# Fitting a helical minibinder to a ferredoxin domain

The starting design is a 92-residue minibinder that rests three helices against a largely nonpolar surface of its target, a 4Fe-4S ferredoxin iron-sulfur binding domain-containing protein from Thermodesulfobium. All structures and binding effects here are computed, not measured.

Target sequence: MRLKINPKKCIGCQKCMDACKEINNSPESRIFISKNESTESFKITYCTMCGICEKVCPVKAIDRRKGVIDINPDACVGCKTCYYMCPFGAIEMISRQSTHYVKIIAQKCNLCEKNNFVAACAQACPTEAIVQAAAISTE

Starting binder: GSKIRIIIKIIIKKMEKKMEKVAEDALDVVADHMEEEEEEKRKNPGNTKKTRKKIKKRIKKKMKKKIKKMKKILKKMSPYQLIIIIIIIIRG

A model of the two together, with the target as the first chain:
């Protein structure tokens, strides 16, 4: 189910970021493409589902459900522990509008849960630099 | 009072110890991922074992830096955020 990345195949088109924004109806992508100017190569920043963030969250706002690690935005208190501790830089702190105030919370990839765990970034990648591993073979 | 400040210090210390333990336990998992990305570009087959050791050393140094930065953030955290964290930890 999780993503498999081959950065050598990346051409920098950023269609993965656009697809991530669209499927999540969000101005912020949860996958990021950056160019290393010295090597003219691309880096893909994404969540590996390693679980470090879950283990360090002091309020247990992060758990594993259906094999995917996800942040409960209602439980998150914005302490930034997971943001700093992620070794892959795959967590961002974002503004969340509520009825009466703006709250800062952590956001990360949840493997497109709303899209039945079909990763929009992998589907959008024209070079297969981003592919989704087959999660369920009984389909 | 002073009892609240002691409880806050205990909780912060617990969070710091947790960050250090998680970082150490995760070294191999993070190294495995980084090695998978590196294997695709191999042109020098003789350095694999030294490469993993260098990768783990680099990860450990990077995680220590991240923990140090987070420790500074914990010292600046608002009493409101700390109280919420304390309540949730006590609740279990």
């Amino acid at each position: 189910m999780r993503l498999k990345i081959n950065p050598k195949k990346c051409i920098g088109c950023q269609k993965c970021m656009d697809a991530c924004k669209e499927i999540n109806n969000s101005p912020e992508s949860r996958i990021f493409i950056s160019k290393n100017e010295s090597t003219e190569s691309f880096k893909i920043t994404y969540c590996t589902m390693c679980g470090i963030c879950e283990k360090v969250c002091p309020v247990k706002a992060i758990d594993r459900r259906k094999g995917v690690i996800d942040i409960n935005p209602d439980a998150c208190v914005g302490c930034k522990t997971c943001y700093y501790m992620c070794p892959f830089g795959a967590i961002e702190m974002i503004s969340r509008q509520s009825t009466h105030y703006v709250k800062i919370i952590a956001q990360k990839c949840n493997l497109c849960e709303k899209n039945n765990f079909v990763a929009a970034c992998a589907q959008a990648c024209p070079t297969e630099a981003i592919v989704q591993a087959a999660a369920i073979s009984t389909e | 009072g002073s009892k609240i400040r002691i409880i806050i210090k205990i909780i912060i210390k617990k969070m710091e110890k947790k960050m250090e333990k998680v970082a150490e336990d995760a070294l191999d998992v993070v190294a495995d991922h980084m090695e998978e990305e590196e294997e695709e570009k191999r042109k020098n087959p003789g350095n694999t074992k030294k490469t993993r050791k260098k990768i783990k050393k680099r990860i450990k140094k990077k995680m220590k830096k991240k923990i140090k930065k987070m420790k500074k953030i914990l010292k600046k955290m608002s009493p409101y955020q700390l109280i919420i964290i304390i309540i949730i930890i006590i609740r279990g």

On helix 1, the binder's Met15, Met19, Val22, Ala26, Val29 and Val30 cover a target surface that includes Ile52, Val56, Pro58, Met85 and Phe88. Helix 2 lies along the target's Tyr84, Met85 and Pro87, and helix 3 meets its Pro58, Val59 and Val77. Each variant mutates the current lead, meaning the best binder so far, and is compared with it.

## 1. Position 89

Q: Is I89L predicted to harm or help the complex?

A: Neither; it is roughly neutral. On binder helix 3, isoleucine only grazes the target's Pro58, and its isomer leucine does the same. The starting design remains the current lead.

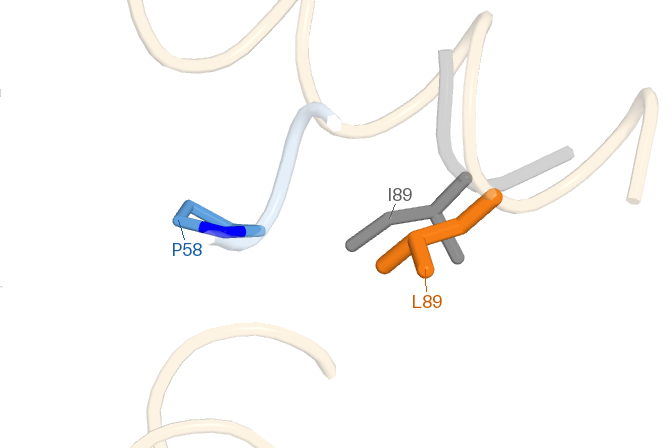
I89L beside the target's Pro58, with the old side chain gray, the new one orange and target residues blue. In every panel, a dashed line is a polar contact in that particular model; the discussion ignores those that don't recur across predictions.

## 2. Positions 18, 28 and 88

Q: Does K18R + D28E + I88G bring stronger predicted binding than the current lead's?

A: Yes, stronger binding is predicted. On binder helix 1, Lys18 only brushes the target's Lys55, whereas the longer arginine lies against its Val56 and hydrogen-bonds to its Cys57 backbone. Binder position 28 has no lasting contact either way. On helix 3, glycine gives up isoleucine's packing on the target's Val59 and just skims its Pro58.

Elsewhere, the binder's Asp25 gains a salt bridge to the target's Lys55, and the binder's Ala26 and Val29 reach the target's Pro87 and Ile52, respectively, although binder His33 leaves target Thr48. Helix 1 may be better seated, but no single mutation can take the credit. All three are carried forward.

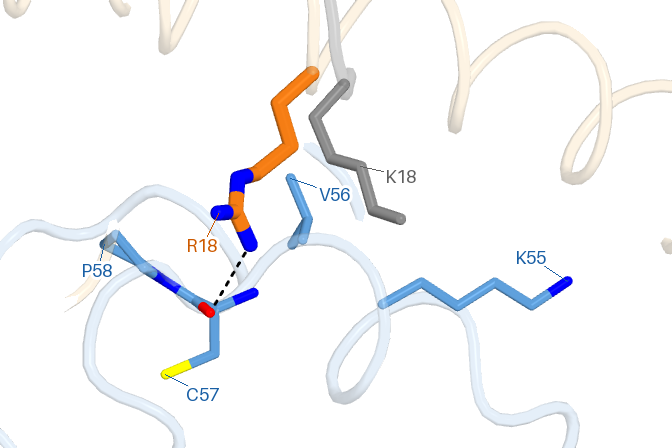
K18R with the target's Lys55, Val56, Cys57 and Pro58.

## 3. Positions 26, 41 and 73

Q: What is the predicted impact of A26L + K41T + I73Y on binding strength?

A: It decreases. On binder helix 1, leucine at 26 keeps alanine's contact with the target's Ile52 but loses Pro87. Threonine at 41 removes a positive charge near the target's Lys8 and packs against it. On helix 2, tyrosine at 73 abandons the target's Tyr84 for Cys79, Lys80 and a hydrogen bond to the Gly78 backbone.

The binder also trades a salt bridge to the target's Lys4 for one to Arg2. The lost packing may outweigh the gains, though the mutations cannot be separated. None is kept.

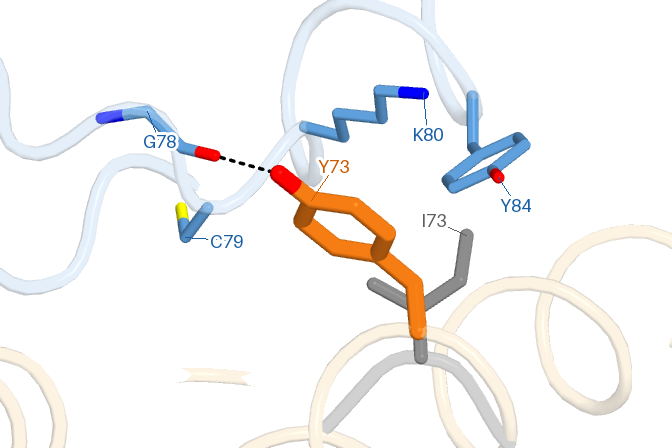
I73Y with the target's Gly78, Cys79, Lys80 and Tyr84.

## 4. Position 89

Q: Can I order I89L on the current lead without expecting to lose binding?

A: Yes, binding is predicted to improve. In this background, both isoleucine and leucine pack against the target's Pro58, and the binder's Glu40 loses its salt bridge to the target's Lys4, so the contacts do not explain the gain. Leucine generally suits helices better, but it was neutral in variant 1, so any benefit seems to depend on context. Leu89 joins the current lead.

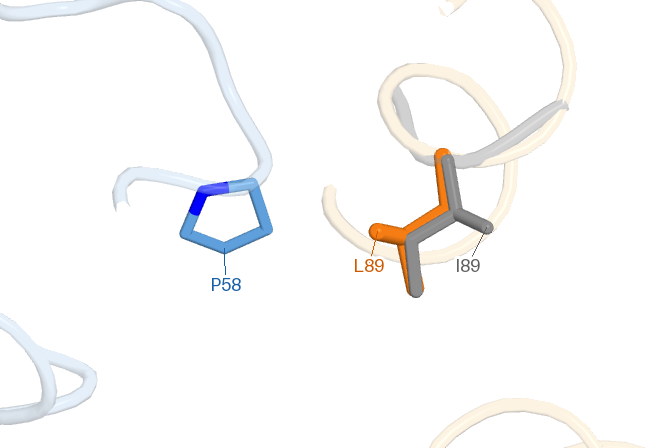
I89L next to the target's Pro58.

## 5. Positions 22, 29 and 89

Q: Is V22I + V29W + L89F expected to be harmful or helpful to the complex?

A: Very harmful. On binder helix 1, isoleucine at 22 preserves valine's contacts. Tryptophan at 29 keeps the target's Cys50 but leaves Ile52 and Phe88, reaching Arg2 and Met49 and hydrogen-bonding to Thr48. On helix 3, phenylalanine at 89 loosens the contact with the target's Pro58.

Despite some gains elsewhere, the binder's Met15 loses the target's Pro58 and Thr81, and binder Arg18 loses target Val56. The added bulk plausibly displaces helix 1, though no one mutation can be blamed. The current lead stands.

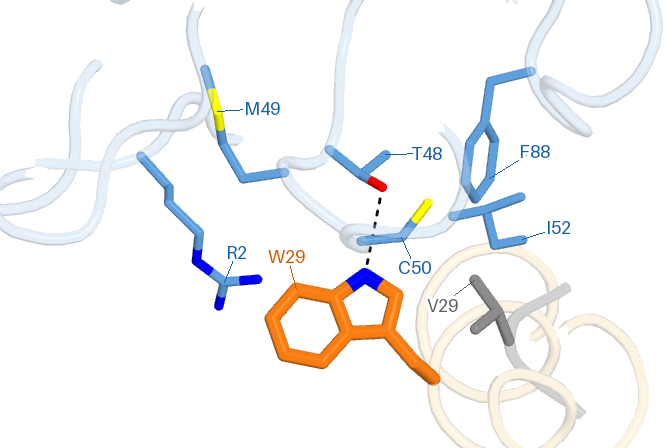
V29W with the target's Arg2, Thr48, Met49, Cys50, Ile52 and Phe88.

## 6. Position 29

Q: Does V29A strengthen predicted binding over the current lead?

A: No, it weakens. The binder's valine nestles against the target's Cys50, Ile52 and Phe88, while alanine loses Ile52 and hardly reaches the other two. A lone methyl group is probably too small for this nonpolar patch, and Val29 stays.

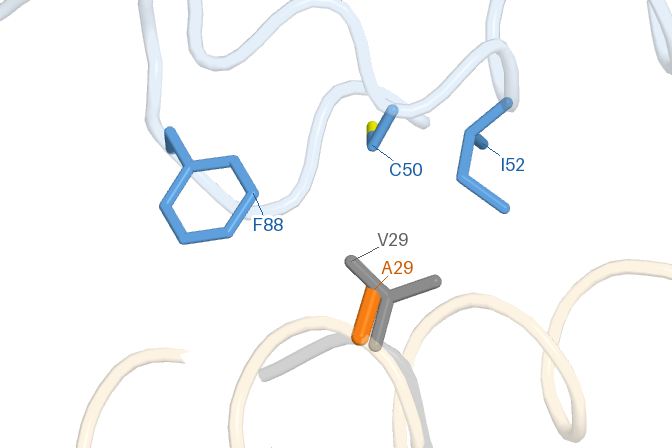
V29A with the target's Cys50, Ile52 and Phe88.

## 7. Positions 29, 34 and 63

Q: How does V29A + M34T + M63L affect modelled binding strength?

A: It decreases. The binder's Ala29 retains only the target's Phe88, and position 34, also on helix 1, has no steady partner before or after. On helix 2, leucine at 63 meets the target's Met85 as methionine does.

The binder's His33 and Ile73 gain contacts, but its Met70 loses the target's Lys80, Thr81 and Tyr84. Since V29A is unfavorable alone, this says little about the other two mutations. All are dropped.

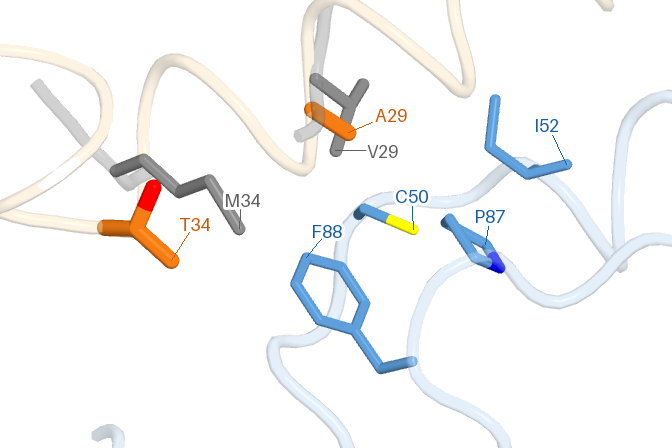
V29A + M34T with the target's Cys50, Ile52, Pro87 and Phe88.

## 8. Position 67

Q: Can I order I67M and expect binding to hold?

A: No, predicted binding drops. Either side chain on binder helix 2 makes only glancing contact with the target's Met85, and binder Ile73 even gains target Lys80. The contacts leave the loss unexplained. Ile67 is retained.

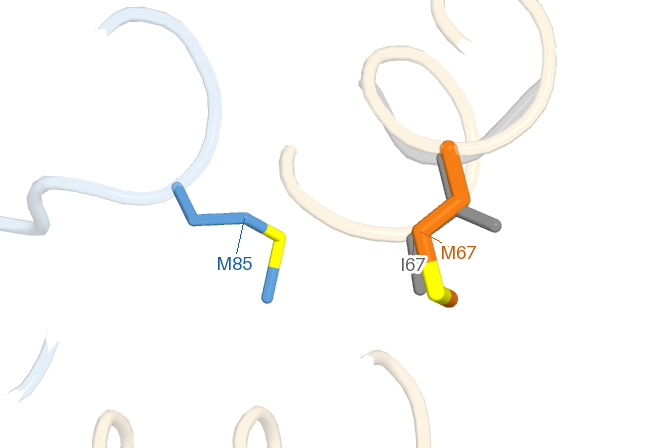
I67M near the target's Met85.

## 9. Position 63

Q: Does the prediction make M63W harmful or helpful?

A: Harmful, by a large margin. Tryptophan on binder helix 2 still packs against the target's Met85, and new contacts form with its Arg2 and Lys80. However, binder Ala26 loses target Pro87, and the backbone of binder Gly92 loses its hydrogen bond to target Lys60. The rigid ring may shift the binder where flexible methionine fits. Met63 stays.

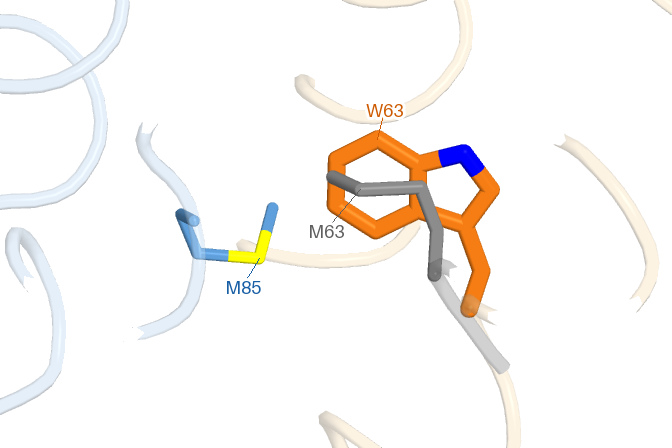
M63W against the target's Met85.

## 10. Position 66

Q: Is K66R predicted to bind more strongly than the current lead?

A: No, the two are about level. Lysine on binder helix 2 already lies against the target's Tyr84 and hydrogen-bonds to its backbone. Arginine does both and adds a bond to the target's Cys86 backbone, apparently for little net gain. The current lead keeps Lys66.

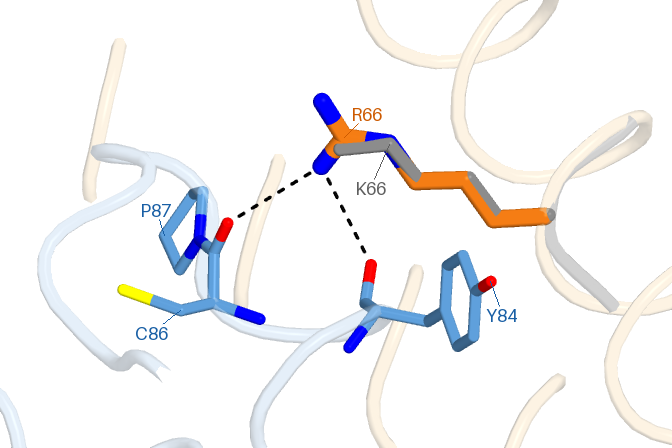
K66R with the target's Tyr84, Cys86 and Pro87.

## 11. Position 23

Q: What does A23E do to computed binding strength?

A: It lowers it. Alanine on binder helix 1 lightly touches the target's Met85, whereas glutamate finds no steady partner, and binder Val29 loses target Ile52. An unpaired charge probably sits poorly beside this nonpolar surface. Ala23 is retained.

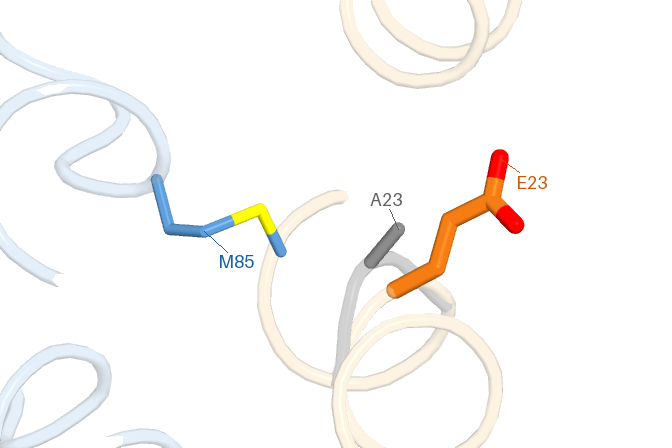
A23E near the target's Met85.

## 12. Position 3

Q: Can I order K3M without worrying about predicted binding?

A: Yes, it should hold steady. Near the start of binder helix 1, neither lysine nor methionine makes lasting contact with the target, which probably explains why the charge is dispensable. The current lead is unchanged.

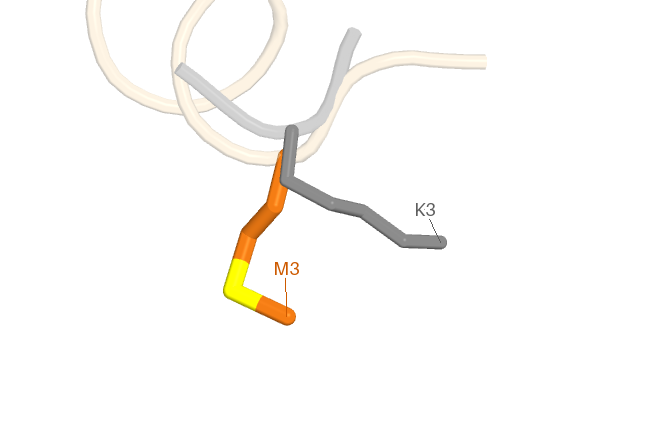
K3M, with no target residue close enough to be drawn.

## 13. Position 18

Q: Is R18P predicted to help or harm the complex?

A: It does considerable harm. The binder loses both arginine's packing on the target's Val56 and its hydrogen bond to the Cys57 backbone. Proline also lacks a backbone amide hydrogen, so it may distort helix 1 amid its main contacts. Arg18 stays.

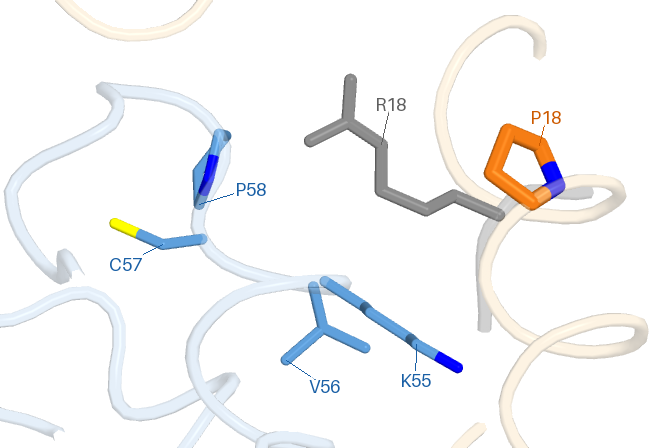
R18P with the target's Lys55, Val56, Cys57 and Pro58.

## 14. Position 15

Q: Does M15W give stronger modelled binding than the current lead has?

A: No, it is far weaker. Methionine on binder helix 1 spans the target's Pro58 and Thr81, while tryptophan only grazes Thr81. The binder's Arg18 loses both its contacts, and its Met19 trades the target's Thr81 for Val56. The ring seems to unseat this stretch of helix, and gains farther along do not compensate. Met15 is retained.

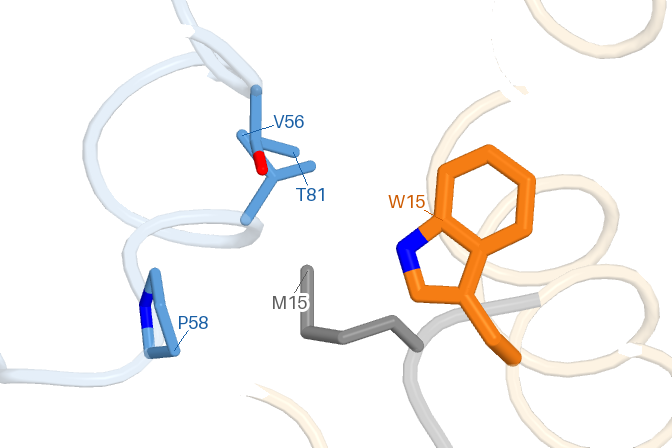
M15W with the target's Val56, Pro58 and Thr81.

## 15. Position 18

Q: What is the expected impact of R18K on binding strength?

A: It is essentially unaffected. The binder's lysine keeps the packing on the target's Val56 but lacks the hydrogen bond to Cys57. Taken with the proline result, this suggests that a long, helix-compatible side chain matters more than that bond, and that K18R alone may not explain variant 2. The current lead keeps Arg18.

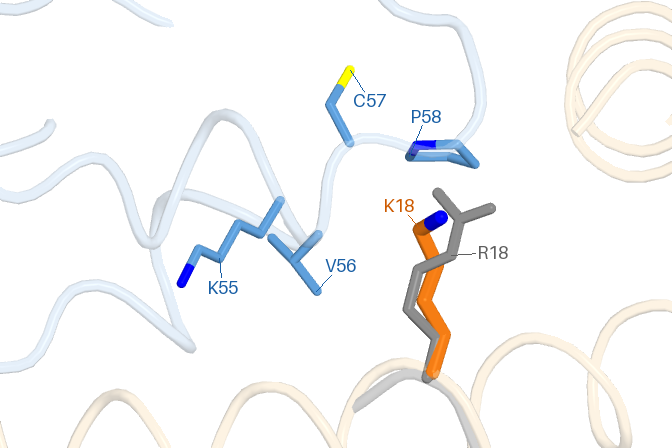
R18K with the target's Lys55, Val56, Cys57 and Pro58.

## 16. Position 92

Q: Can I order G92D without expecting a loss of binding?

A: Yes, predicted binding holds steady. At the binder's C-terminus, glycine's backbone hydrogen bond to the target's Lys60 gives way to a salt bridge from aspartate to the same lysine. The two polar contacts appear comparable, and Gly92 stays.

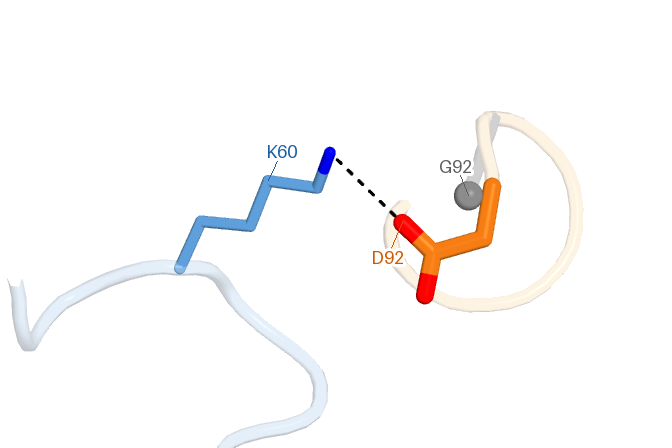
G92D with the target's Lys60.

## What this target wants from a binder

The best design overall is variant 4, which carries K18R + D28E + I88G + I89L. It is predicted to bind better than the start, with a confidently modelled interface.

Final binder: GSKIRIIIKIIIKKMEKRMEKVAEDALEVVADHMEEEEEEKRKNPGNTKKTRKKIKKRIKKKMKKKIKKMKKILKKMSPYQLIIIIIGLIRG

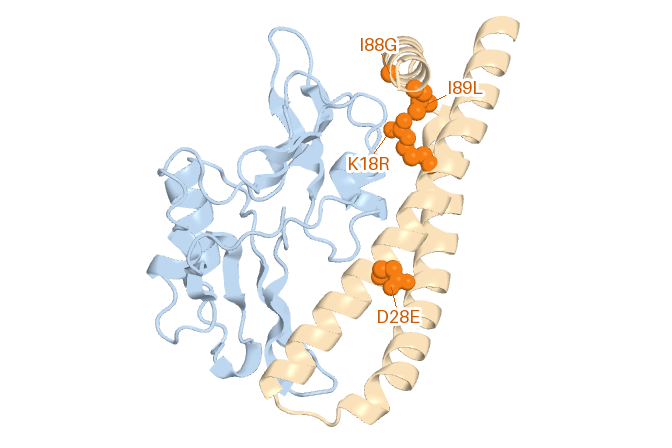
The final complex, with the target pale blue, the binder pale orange and side chains that differ from the start as orange spheres.

The predictions favor moderately sized nonpolar side chains along binder helix 1: methionine at 15 against the target's Pro58 and Thr81, valine at 29 against its Cys50, Ile52 and Phe88, and alanine at 23. Binder position 18 accepts arginine or lysine lying on the target's Val56. The binder's Met19, Val22, Ala26 and Val30 complete this face, with Asp25 paired to the target's Lys55, though none was tested alone.

On helix 2, the models favor the binder's Met63 against the target's Met85, isoleucine at 67, and lysine or arginine at 66, which joins binder Met70 and Ile73 around the target's Tyr84. On helix 3, the binder's Ile84, Ile85 and Leu89 cover the target's Pro58, Val59 and Val77.

The predictions argue against tryptophan at binder position 15 or 63, proline at 18, glutamate at 23 and alanine at 29, and less clearly against enlarging several interface residues together. They reward preserving the nonpolar fit more than adding an individual hydrogen bond or salt bridge.